Engineer: The target is a DUF1579 domain-containing protein from Pseudomonadota: MKVEPQEEHRWLEQLLGEWTITSEDSTGSGEDSQPWIENVRSMHRLWVVCEGEGIMPGGSPGQTLMTLGYNPETKRYLGTWVGSMMTHMWVYDGVIEDDGKTLALNCEGPDFENPGRTARYQDRITLIDANRRTLTARVQTENGDWKEMMSAEYRRR
The starting minibinder is: RKLEIQILRGSRIFYAEADSDDPEVVGEAVKEKIRKKGRKPGSIFVFLNLGSNIAAFSETFPDKPFLTDEEIDRLAEKVKEMAKEFFERLK

Analyst: All structures and changes in binding here are computed predictions, not laboratory measurements.

Engineer: The first round is F87L, in the binder's second helix, where the phenylalanine has no steady contact with the target. What happens?

Analyst: It scores level with the start, which remains the reference, the design to beat. Leucine makes no lasting contact either.

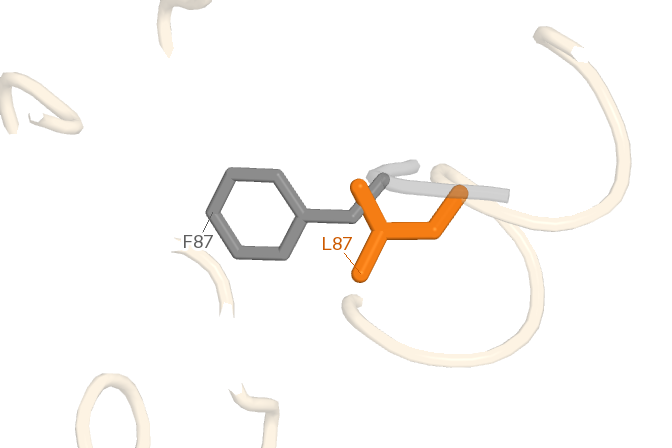
F87L, with the old side chain gray and the new one orange; target residues, blue in close-ups, are too distant to appear here. The close-ups each come from a single predicted structure, whose polar contacts are dashed; some don't hold up in repeat predictions, and the text doesn't count them.

Engineer: What about G10N with A56V? The loop glycine shares a backbone hydrogen bond with target S151. The alanine, in strand 4, shares one with target F112 and rests against it.

Analyst: The pair is a poorer predicted binder, with no reliable pose. Larger side chains may disturb those backbone bonds, but the two effects can't be separated.

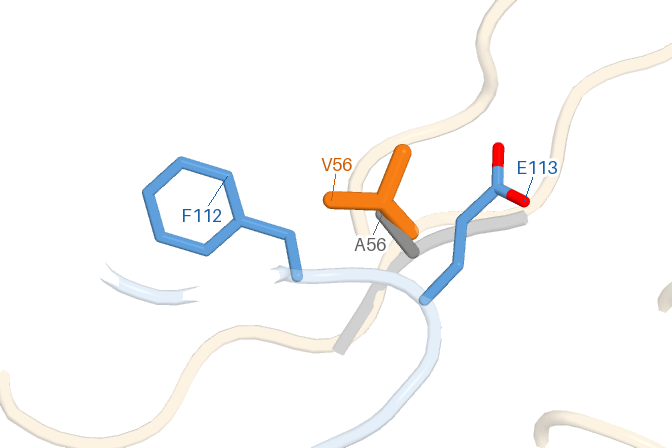
A56V beside target F112 and E113.

Engineer: And K37Q, in the first helix? That lysine has no consistent partner on the target.

Analyst: Predicted binding is about the same. Glutamine grazes target S26 and T27, while binder S11 loses its backbone bond to target E24. The lysine stays.

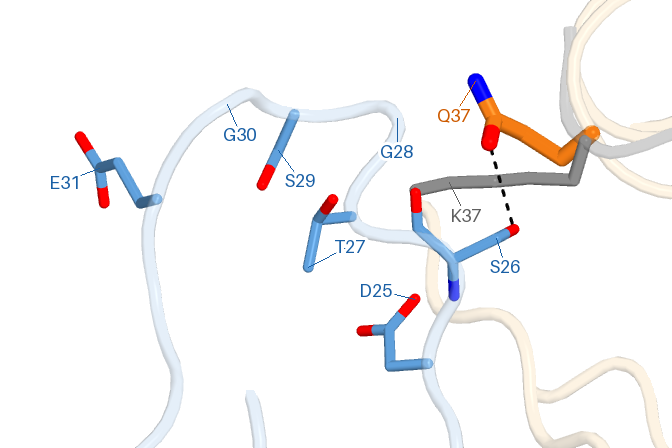
K37Q near the target stretch from D25 to E31.

Engineer: How does Q6Y fare? The glutamine, in strand 1, makes no regular contact.

Analyst: It is expected to be a much stronger binder and becomes the reference. Tyrosine lies against target P57, and binder A56 gains contact with target E113. Aromatic rings stack well on proline, which probably explains the gain.

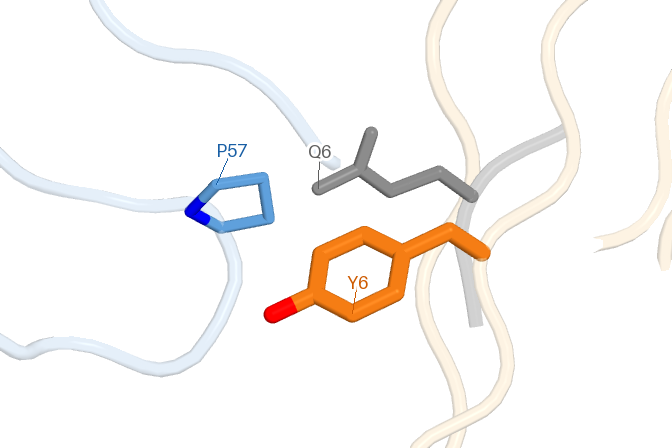
Q6Y beside target P57.

Engineer: Next come F14L and A56G. F14, in strand 2, brushes target D32, while A56 touches target F112 and E113.

Analyst: The pair scores even with the reference and isn't kept. Leucine still brushes D32. Glycine keeps the backbone bond to F112 but loses the methyl group's packing. New contacts, from binder F45 to target E148 and binder F57 to target E113, may compensate.

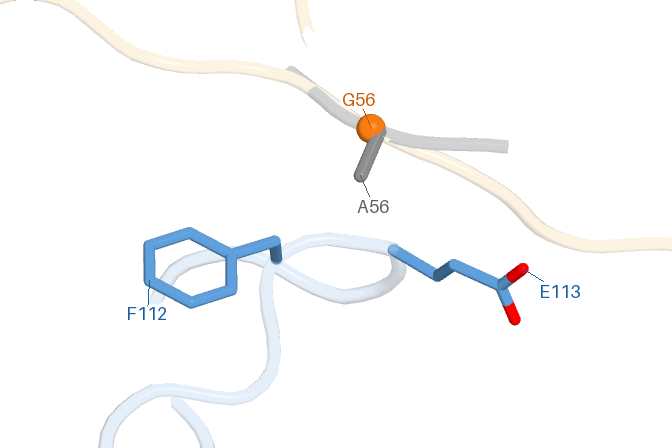
A56G with target F112 and E113.

Engineer: What does Y15A do? This strand 2 tyrosine covers P57 and G58 in a target loop.

Analyst: It scores far below the reference. Alanine still reaches P57 but no longer G58. A methyl group probably can't replace the ring's broad cover of that loop.

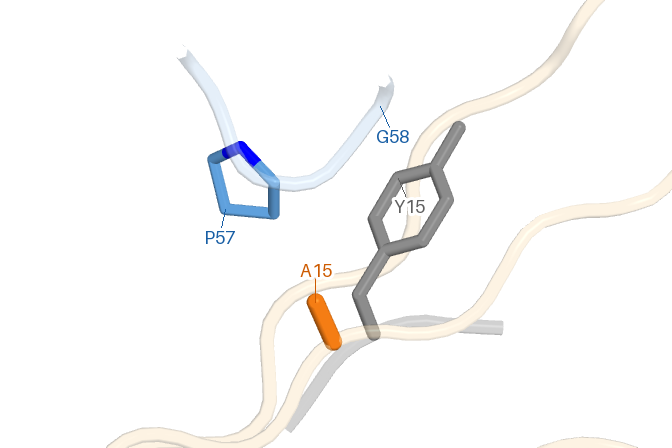
Y15A beside target P57 and G58.

Engineer: And F47S with I54R? F47, in strand 3, sits against target F112 and M149, and I54, in strand 4, also meets F112.

Analyst: That variant is expected to be a much weaker binder, and it can't be placed with confidence. Polar and charged side chains likely suit this hydrophobic patch badly, though either mutation could account for the loss.

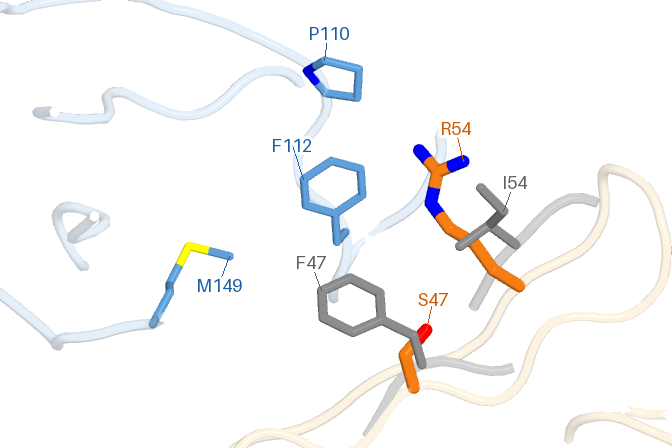
I54R and F47S with target P110, F112 and M149.

Engineer: How about K33R, in the first helix, where lysine forms a salt bridge with target D32?

Analyst: The prediction hardly moves, so the reference stands. Arginine holds no steady contact, suggesting that this salt bridge contributes little.

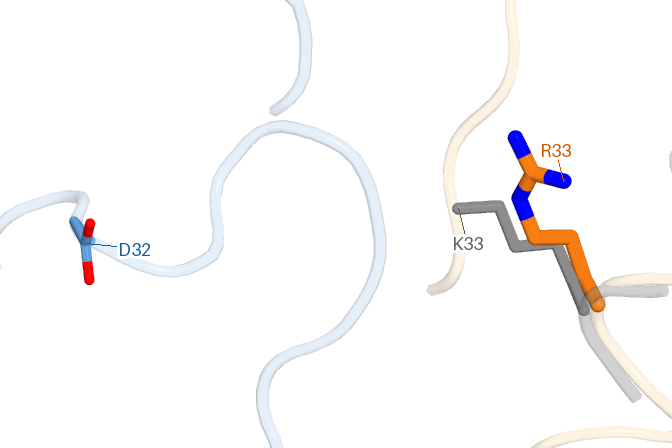
K33R near target D32.

Engineer: Then F45M, in strand 3? The ring nestles against target V139, K147 and M149.

Analyst: This is a far poorer predicted binder. Methionine retains only the M149 contact. Being hydrophobic seems insufficient here: a slender, flexible chain doesn't span the target's strands as the flat ring does.

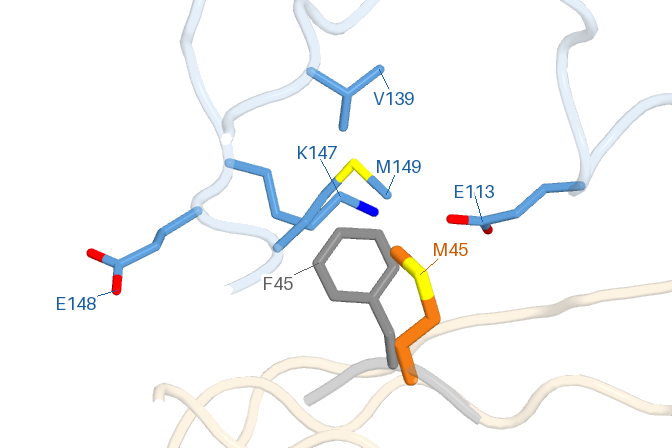
F45M with target V139, K147, M149 and their neighbors.

Engineer: What of F57I and T60S, both in strand 4? The old residues only skim target E113 and K147, respectively.

Analyst: Expected binding is essentially unchanged, and neither is kept. Both light contacts persist. Binder S11 stops packing against target E24, as does binder A56 against target E113, apparently at little cost.

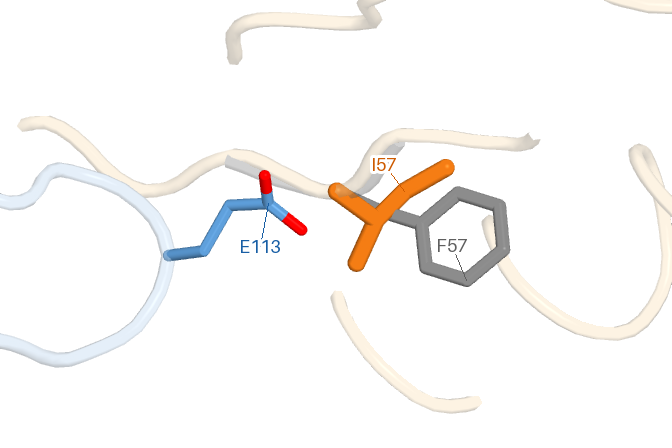
F57I near target E113.

Engineer: And A56N? The alanine has its backbone bond to target F112 and lies against both F112 and E113.

Analyst: It scores well below the reference. Asparagine still touches F112 and forms a hydrogen bond to the E113 backbone, but the backbone bond to F112 is gone. Since glycine preserves that bond, the position probably needs a tiny residue that lets the main chains meet.

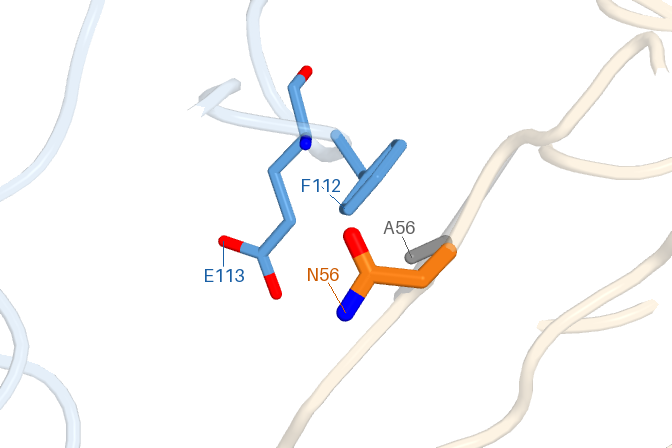
A56N with target F112 and E113.

Engineer: How do S43N and F57A fare together? S43, in strand 3, just reaches target K147 and E148, and F57 grazes target E113.

Analyst: They give a better predicted binder, and both join Q6Y in the reference. Asparagine leans on K147 and hydrogen-bonds to the E148 backbone. A57 still grazes E113, though binder A56 no longer packs there. The amide's longer reach is a plausible cause, but neither mutation is tested alone.

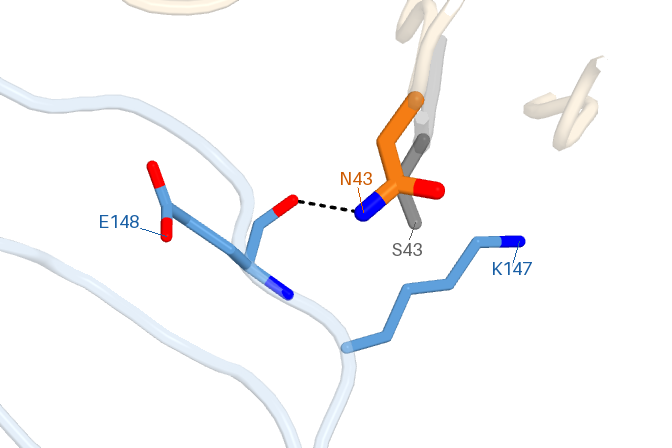
S43N beside target K147 and E148.

Engineer: What about G10T, at the loop glycine whose backbone bonds to target S151?

Analyst: It is expected to be a far weaker binder, and no dependable pose emerges. Both variants that replace this glycine fall behind, so the loop may need its small size or the backbone angles it allows.

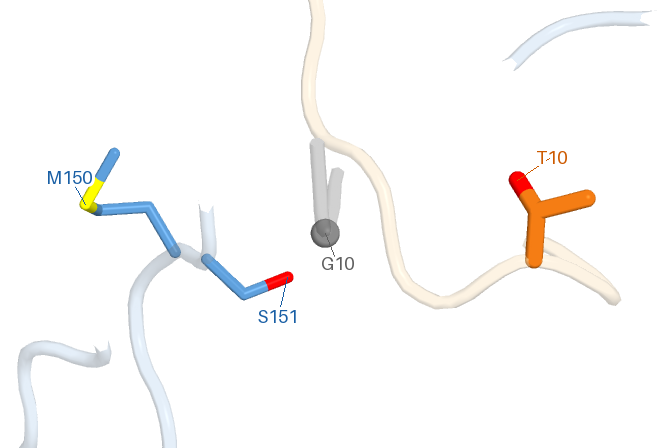
G10T, laid onto the earlier design's pose, with target M150 and S151.

Engineer: And F45L with S58N? F45 spans target V139, K147 and M149. S58, in strand 4, hydrogen-bonds to target E113 and K147, and its backbone also bonds to E113.

Analyst: Together they score far below the reference, with a pose too uncertain to read. Losing the ring could be enough, as F45M suggests, so the part played by S58N is unknown.

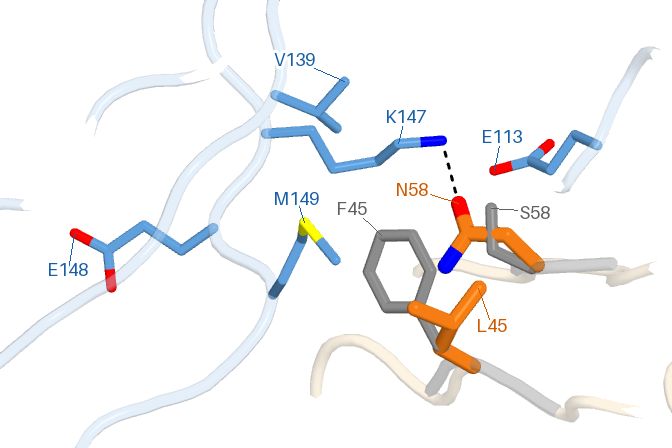
S58N and F45L with target E113, V139, K147, E148 and M149.

Engineer: What happens with S52N and F66E? Both sit in binder loops with no lasting target contact.

Analyst: The variant scores on a par with the reference, which stays. Neither new residue engages the target, which likely explains the tolerance.

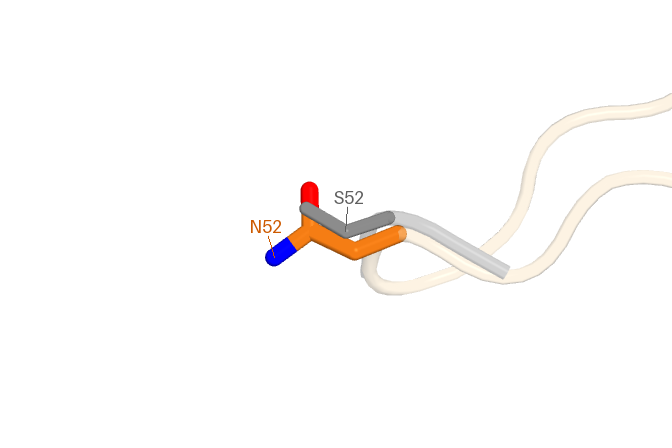
S52N, with no target residue near enough to draw.

Engineer: And N43P with S58I? N43 touches target K147 and bonds to the E148 backbone, while S58 has its hydrogen bonds to target E113 and K147.

Analyst: The result is a much poorer predicted binder. Proline only brushes E148. Isoleucine keeps the backbone bond to E113 and presses against E113 and K147, but lacks serine's hydroxyl. Binder R12 gains a salt bridge to target E24. Lost hydrogen bonds at either site, or proline distorting the strand, could explain the drop.

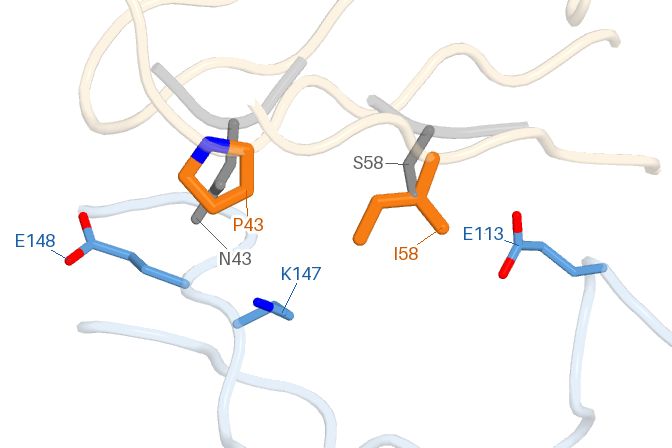
S58I and N43P with target E113, K147 and E148.

Engineer: Which design ranks highest overall?

Analyst: The one carrying Q6Y, S43N and F57A. It is expected to be a much stronger binder than the start, and its interface is predicted with confidence: RKLEIYILRGSRIFYAEADSDDPEVVGEAVKEKIRKKGRKPGNIFVFLNLGSNIAAASETFPDKPFLTDEEIDRLAEKVKEMAKEFFERLK

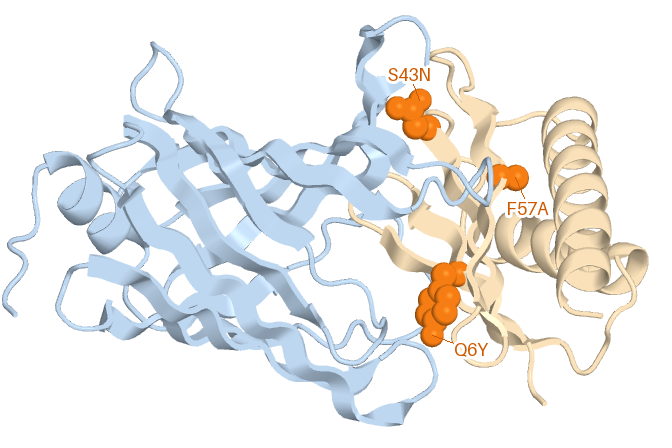
The final complex, with the target pale blue, the binder pale orange and side chains that differ from the start as orange spheres.

Engineer: So what does this target want from a binder?

Analyst: The predictions favor aromatic rings at binder positions 6 and 15, around target P57, and at 45, across target V139, K147 and M149. They also favor hydrophobic F47 and I54 against target F112, although those two are tested only together.

Where the backbones meet, small residues do best: glycine at binder position 10, opposite target S151, and alanine or perhaps glycine at 56, opposite target F112. Compact hydrogen-bonding side chains, binder N43 and S58, appear to suit target E113, K147 and E148, though that evidence comes from paired mutations.

Binder positions with little or no contact, such as 52, 57, 60, 66 and 87, tolerate the mutations tried. The predictions argue against removing the rings at 15 and 45, putting polar groups on the hydrophobic patch, or adding bulk at 10 and 56.